# Designing an antibody against a carboxypeptidase-like regulatory domain

The target is a carboxypeptidase-like regulatory domain-containing protein from Bacteroidota, and the sequence used here may be just one domain of it. The site is a patch of strands and loops that mixes charged and nonpolar side chains.

Target sequence: MKNIILFIPLFLIGLTGFGQENDVATESAFTVEKENKVKILMPGTGTLKGTVYVLNEKNVIPLAFIDIKNGKQLQANKDGYFEVEVDTGNYEISITSAGYKDLIIKDFRIKWGKELTLKVSLANEKGLRKN

The binder is an antibody Fv, with heavy and light chains each numbered sequentially.

Starting design: VH: DVQLQESGPSLVKPSQTLSLTCSVTGDSVSSGAWSWIRKFPGNRLEYMGFVRPDGSTNYNPSLKSRISITRDTSKNQYYLDLNSVTTEDTATYYCANAYYEYWGQGTLVTVSA VL: DIVLTQSPATLSVTPGNSVSLSCRASQSVDDELHWYQQKSHESPRLLIKYATERMSGIPSRFSGSGSGTDFTLSINSVETEDFGMYFCQQLVLNPYTFGGGTKLEIK

Predicted starting complex, target first:
Amino acid sequence: MKNIILFIPLFLIGLTGFGQENDVATESAFTVEKENKVKILMPGTGTLKGTVYVLNEKNVIPLAFIDIKNGKQLQANKDGYFEVEVDTGNYEISITSAGYKDLIIKDFRIKWGKELTLKVSLANEKGLRKN
Amino acid sequence: DVQLQESGPSLVKPSQTLSLTCSVTGDSVSSGAWSWIRKFPGNRLEYMGFVRPDGSTNYNPSLKSRISITRDTSKNQYYLDLNSVTTEDTATYYCANAYYEYWGQGTLVTVSA
Amino acid sequence: DIVLTQSPATLSVTPGNSVSLSCRASQSVDDELHWYQQKSHESPRLLIKYATERMSGIPSRFSGSGSGTDFTLSINSVETEDFGMYFCQQLVLNPYTFGGGTKLEIK
């Protein structure tokens, strides 16, 4: 196991519109939690991993579909976790689950020897529950 | 220590297949990933392709119709085949690991009638 | 294809002086930019990976900087063994292209 960790604290928040205090995000979104450098077995690839949650909740969404267009298709496990090794490139990624709004990530770059960890949050199709 | 050594013809005629061998010592061909790179007259380097431990390949799209990179694990060697060569394929050919940390010495291949 | 443009094409320097070599990418390569040295009649030698990480055994007078599209290889106090060709390479998109090189030569 080769772990070369370059910690890049990158918060890329796919949330829109901080216009008001106490607004609740209503759209499916993702953030990049961390990016590590690794020497992988399959050169010319990068690793994408993450966990799928219900938006604004700590609950995971099990078995969500992850489609890396022109790359790979996979399903998150019962804990909402996914991990995949994909050739380097720019991809459109869709993350979907019944009852939730689709997340479409455009121009997502998979980088040589990089491991990216995402936090994915899917919004209910019927809107967010407000408390 | 990992060492790589190219071997093969120094002269190839147009329309023929250029075939080169890279002999690897200090590591197993089957467990590593191995590449071919070439340098044209005028100092232009070009990525050609590599073979991964699972046998899958990645090729420069400009060469994809003509290139093949293969391995023979019993001889601890990997190979370049470049079909239908022209004088524009005249270059120094290098083998290297796919992380470009170890390089062979290079071998000049001239394509000429 | 991502085009890497290296400048200057030739850089003449007196040993002891410092130099900077430029590599510019036609689109962002983030930090997947790697520097090689090639002396006459030798194979390329990886100097710097990921724009800034010096390889083991490379003298500390070599350093890399930049991200995105603009990258620099710096050599402080050039020594006579440093003369030769320098290339950058991107590992973001196939084909994994190299720059056209900078020739570092004695003034």

All structures and binding effects here are predictions from computer-generated interfaces, not measurements.

At the start, the heavy chain mainly covers target M42 and P43 and reaches D87. The light chain faces target K37, T88, G89, R109, K111 and K114, and both chains meet target W112. Each trial mutates the parent, meaning the best design so far.

## Around target D87 and W112

Say we engineer heavy N58L, light E32N and light L91R into the binder: is that a gain, a loss or no real change? The prediction is a gain.

Heavy N58 has no lasting contact, whereas leucine rests against target G44 and D87. Light E32 gives up a salt bridge to target K114 and a hydrogen bond to the W112 backbone, and its replacement only grazes W112. Light 91 lies against W112 as either leucine or arginine. Heavy R52 also gains a hydrogen bond to the target G44 backbone. The added packing may outweigh the lost polar contacts, but no single mutation can take the credit. All three carry forward.

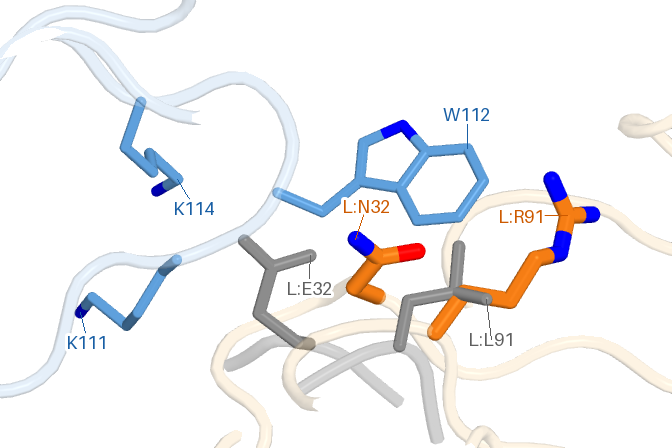
Light E32N and L91R near target K111, W112 and K114, with old side chains in gray, new ones in orange and target residues in blue. Throughout, dashed lines are the polar contacts of just the one model drawn; the description keeps to bonds found in a majority of the models.

Is a variant with heavy R52K and light Y96F predicted to be the better binder? No, it is predicted to be worse.

Lysine at heavy 52 keeps the contact with target M42 and the salt bridge to D87, but loses arginine's hydrogen bonds to the P43 and G44 backbone. Arginine's broad tip can serve several partners at once, which may matter here. Light F96 still meets target W112 but lacks the hydroxyl that bonded to T88. Either change could be responsible, and the parent stays.

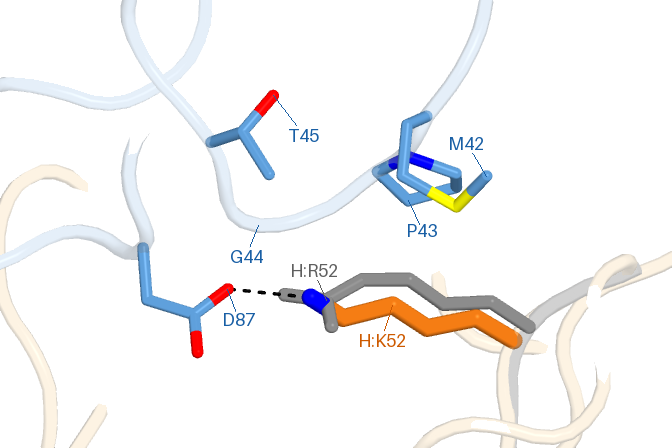
Heavy R52K beside target M42, P43, G44, T45 and D87.

Would heavy R52P with light S28N and Y50F bind more weakly than the parent, or more strongly? Much more weakly, the prediction says.

The variant cannot be placed reliably on the target, so its contacts are unknown. In the parent, the light S28 backbone bonds to target R109, and light Y50 leans on K37. Proline can supply neither the charge nor the hydrogen bonds of heavy R52 and may distort the loop, making it a plausible but unproven culprit. None of these mutations is kept.

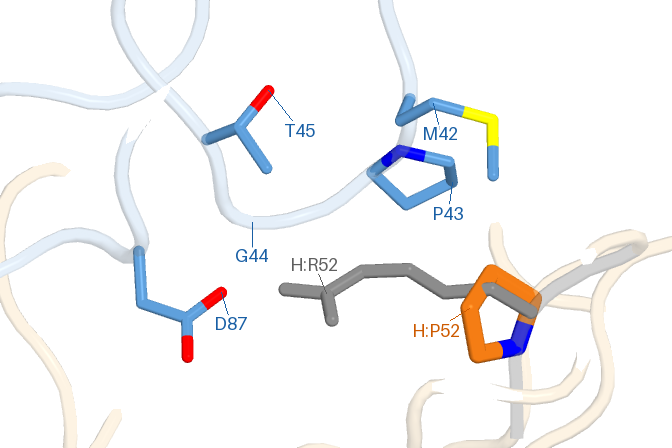
Heavy R52P, with the variant laid onto the parent's pose, near target M42, P43, G44, T45 and D87.

Can you tell whether light Y96D binds less or more avidly than the parent? More avidly, according to the model.

Tyrosine hydrogen-bonds to target T88 and lies against W112, while aspartate makes no dependable target contact. Heavy P53 also loses touch with target M42. The contacts therefore do not explain the gain. Perhaps the smaller, acidic side chain suits nearby light R91, but that is conjecture. This variant becomes the parent.

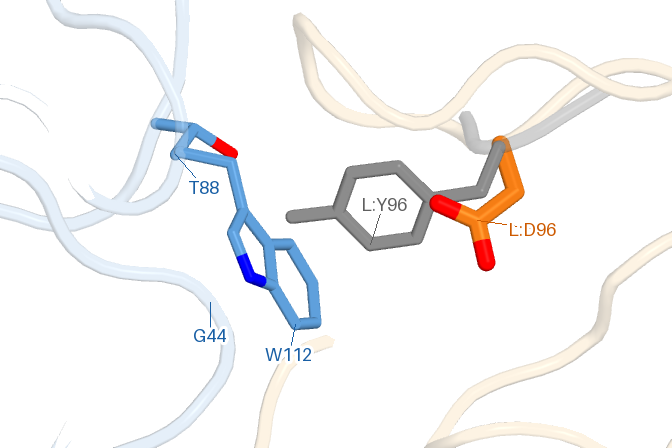
Light Y96D with target G44, T88 and W112.

## Light CDR1 and heavy CDR2

Is light D30N predicted to bind the target more strongly? No, it appears to bind far more weakly.

Light D30 forms a salt bridge with target K111, though it also sits near the like-charged target E35. Asparagine is about the same size but neutral, and it only brushes K111. Since this is the sole mutation, the attraction to K111 seems to be worth much more than any relief from repulsion. The parent keeps D30.

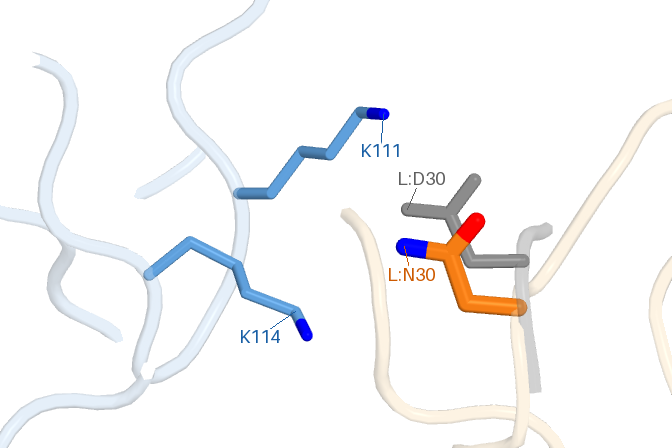
Light D30N near target K111 and K114.

Suppose we introduce heavy L58R: does binding rise, fall or hold steady? It is predicted to fall.

Leucine sits against target G44 and D87. Arginine keeps the G44 contact and adds a hydrogen bond to T88, but leaves D87, forming no salt bridge despite their opposite charges. A snug nonpolar fit may serve this spot better than a long, flexible charged side chain. Heavy L58 remains.

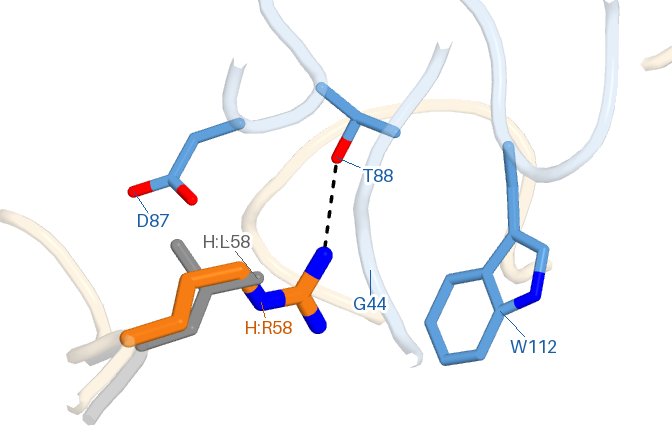
Heavy L58R among target G44, D87, T88 and W112.

Do heavy F50L, heavy D54Y and light N94Y together make a better predicted binder? No, they make a far worse one.

No trustworthy binding arrangement emerges. In the parent, heavy F50 spans target P43 and W112, heavy D54 touches M42, and the light N94 backbone bonds to T88. Removing one aromatic ring while adding bulky ones elsewhere could upset the fit in several ways, and this trial cannot separate them. The parent is unchanged.

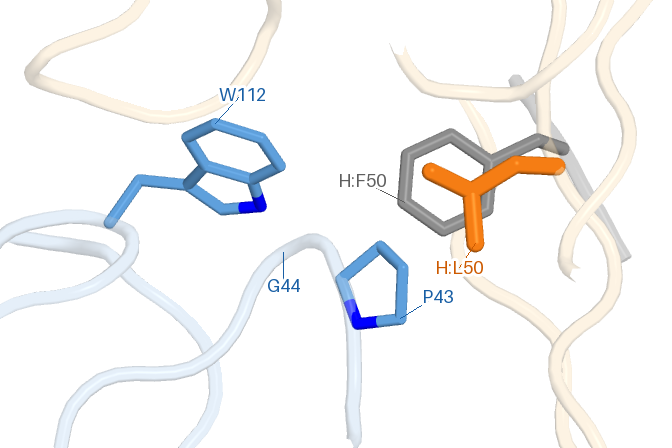
Heavy F50L beside target P43, G44 and W112.

## Light CDR3 and its partners

Would heavy D54N with light L93I weaken binding or strengthen it? Strengthen it, most likely.

Heavy 54 touches target M42 both before and after, but sheds its charge. Light L93 reaches target G89, R109 and K111, whereas isoleucine keeps only G89, and light Y50 comes away from K37. These contacts offer no clear reason for the gain. A neutral residue may sit more comfortably against methionine, or isoleucine may favor a useful loop shape. Both mutations enter the parent.

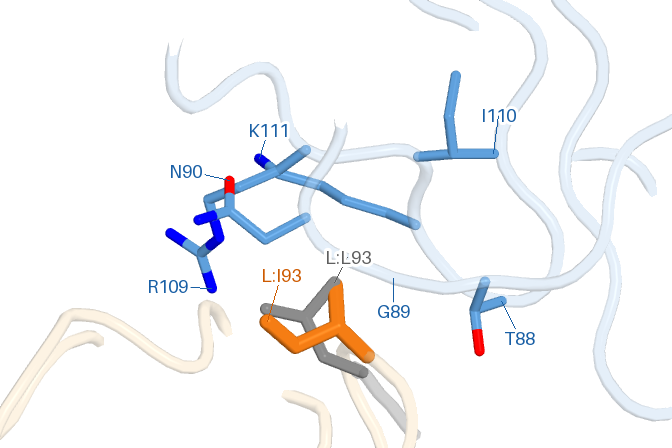
Light L93I near target T88, G89, N90, R109, I110 and K111.

What about heavy L58I with light S28V and R91K: less avid than the parent, or more? The computed answer is less avid.

Isoleucine at heavy 58 retains target D87 but loses G44, suggesting that shape matters as well as nonpolar character. Light 28 still bonds to target R109 through its backbone, and lysine at light 91 still lies against W112. Light D30 even gains a salt bridge to target K114. The lost G44 contact is one candidate explanation among these mixed changes, and the variant is set aside.

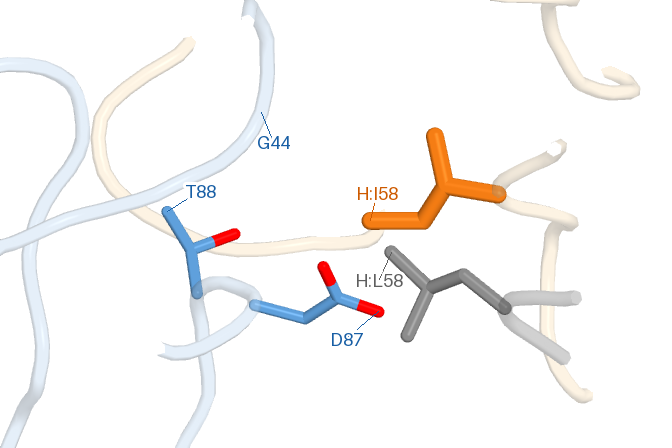
Heavy L58I beside target G44, D87 and T88.

Does light V92D bind more strongly in the model? No, it appears to bind much more weakly.

Valine nestles against target R109 and K111 while its backbone hydrogen-bonds to that of W112. Aspartate keeps this bond and the K111 contact, and makes a salt bridge with R109. Why might that fail to help? Arginine and lysine have long hydrocarbon stems, which valine can cover, and putting a charge against them probably costs more in lost hydration than the bridge repays. Light V92 stays.

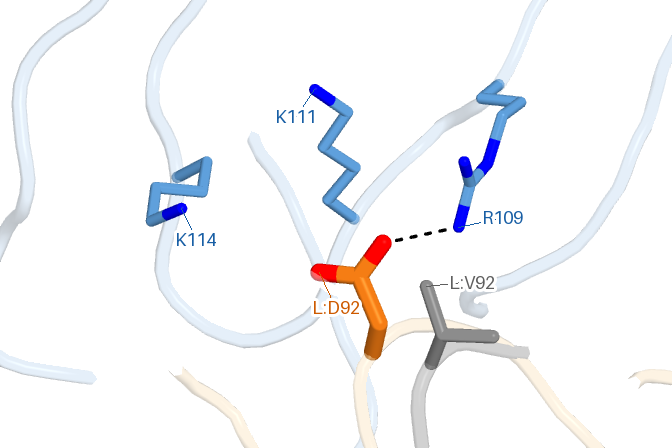
Light V92D with target R109, K111 and K114.

Say we put light R91P into the parent: gain, loss or little change? A large loss is predicted.

Arginine lies against target W112, but proline scarcely reaches it, and heavy F50 loses its W112 contact too. New contacts elsewhere, including a hydrogen bond from light Q27 to target R109, do not compensate. The tryptophan seems to need enclosing, and proline's short, rigid ring may also reshape the loop. The mutation is dropped.

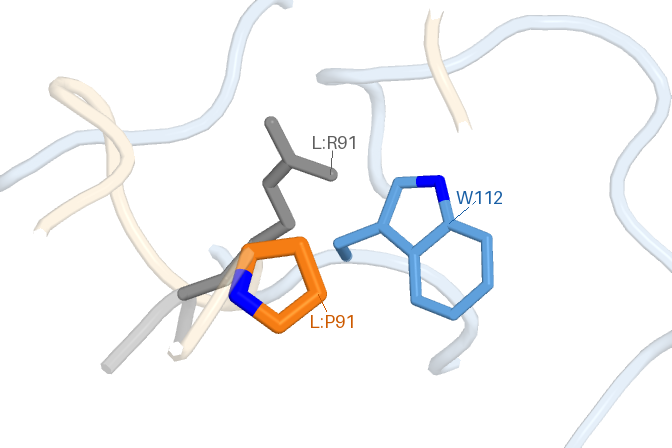
Light R91P next to target W112.

## The aromatic contacts and their surroundings

Is the variant with heavy F50Y and Y99W expected to be the better binder? No, it is expected to be worse.

In the parent, each of these residues touches both target P43 and W112. Afterward, heavy Y50 meets only W112 and heavy W99 only P43. Although heavy R52 and A98 pick up contact with P43, the larger side chains apparently fit less well between the two target rings. Their separate effects are unknown, and neither is kept.

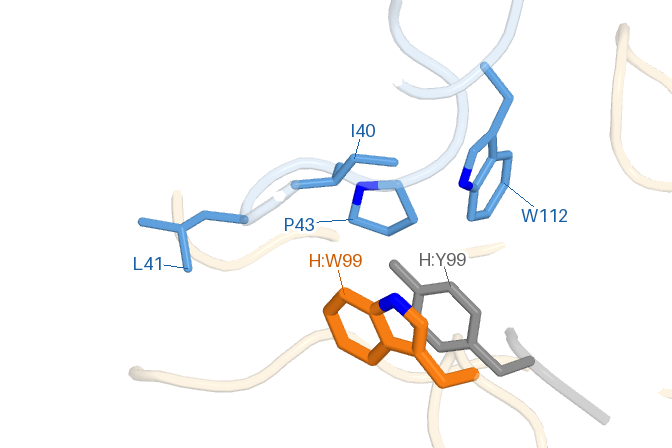
Heavy Y99W near target I40, L41, P43 and W112.

Would heavy F50L with R52S bind more weakly or more strongly? Far more weakly, by prediction.

The model finds no convincing placement for this variant. Leucine lacks the flat ring that heavy F50 sets against target P43 and W112, and serine is too short to replace heavy R52 across M42, P43 and D87. Each position has now changed in two variants that could not be placed, though never alone. The parent stands.

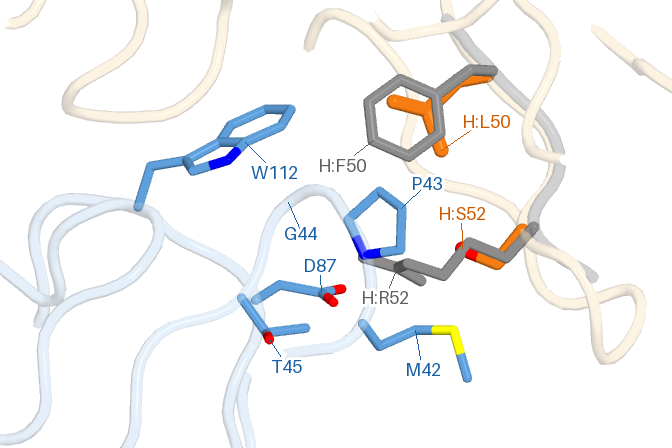
Heavy R52S and F50L, with the variant laid onto the parent's pose, near target M42, P43, G44, T45, D87 and W112.

Can you say whether light V29I with I93L binds less or more avidly? Less avidly, the model suggests.

Light 29 goes from a glancing touch on target R109 to no consistent contact. Leucine at light 93 keeps target G89 and regains R109, so once again its wider reach does not coincide with a better result. That fits a preference for isoleucine there, but V29I could equally be the cause. Neither mutation carries forward.

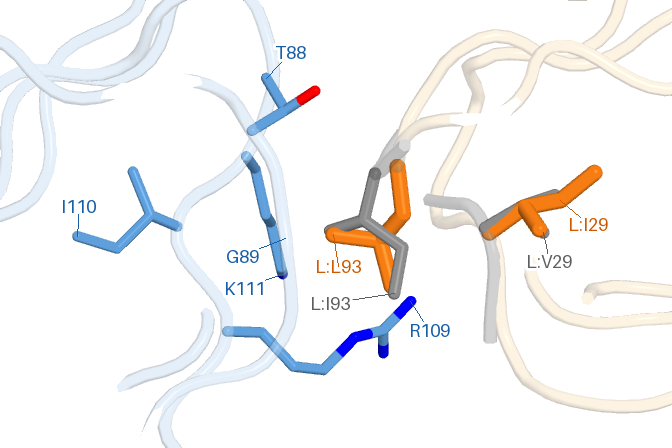
Light I93L and V29I near target T88, G89, R109, I110 and K111.

Is light R91L with D96Y predicted to bind more strongly? No, it appears to bind far more weakly.

Both positions return to their starting residues. Light 91 still meets target W112, and tyrosine at light 96, where aspartate only skims W112, restores fuller contact and the hydrogen bond to T88. However, heavy L58 loses target G44 and D87, and light V92 loses its backbone bond to W112. The restored pair may shift the antibody enough to spoil contacts elsewhere. The parent keeps R91 and D96.

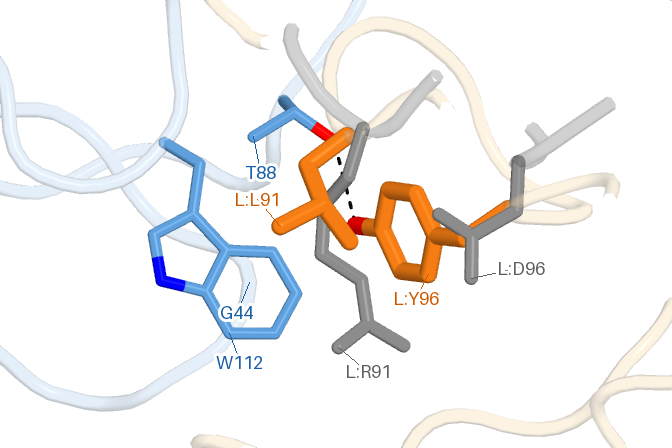
Light D96Y and R91L with target G44, T88 and W112.

## What this target wants from a binder

The best design overall comes from the eighth trial and carries heavy D54N and N58L with light E32N, L91R, L93I and Y96D. It is predicted to bind far better than the start, with a confidently modelled interface.

Final design: VH: DVQLQESGPSLVKPSQTLSLTCSVTGDSVSSGAWSWIRKFPGNRLEYMGFVRPNGSTLYNPSLKSRISITRDTSKNQYYLDLNSVTTEDTATYYCANAYYEYWGQGTLVTVSA VL: DIVLTQSPATLSVTPGNSVSLSCRASQSVDDNLHWYQQKSHESPRLLIKYATERMSGIPSRFSGSGSGTDFTLSINSVETEDFGMYFCQQRVINPDTFGGGTKLEIK

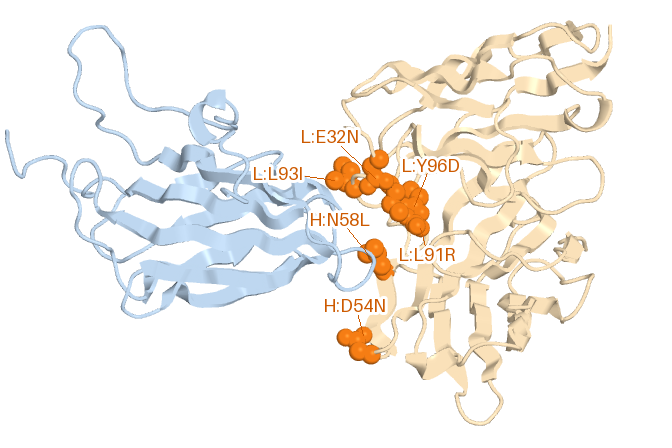
The whole final complex, with the target in pale blue, the binder in pale orange and side chains that differ from the start as orange spheres.

The predictions favor close enclosure of target P43 and W112, with phenylalanine at heavy 50 and tyrosine at heavy 99 touching both, and arginine at light 91 against W112. They also favor arginine at heavy 52, linking target D87 to the P43 backbone, although the heavy 50, 52 and 99 preferences rest on combined mutations.

Single mutations support leucine at heavy 58 against target G44 and D87, an acidic light 30 facing K111, nonpolar valine at light 92 against R109 and K111, and aspartate over tyrosine at light 96. Heavy N54 and light N32 and I93 belong to the best design, but their individual value is unresolved.

The predictions argue against neutralizing light 30, placing a charge at heavy 58 or light 92, putting proline at light 91, and enlarging the heavy 50 and 99 rings together. On this surface, a new salt bridge or hydrogen bond is not by itself a reason to expect stronger binding.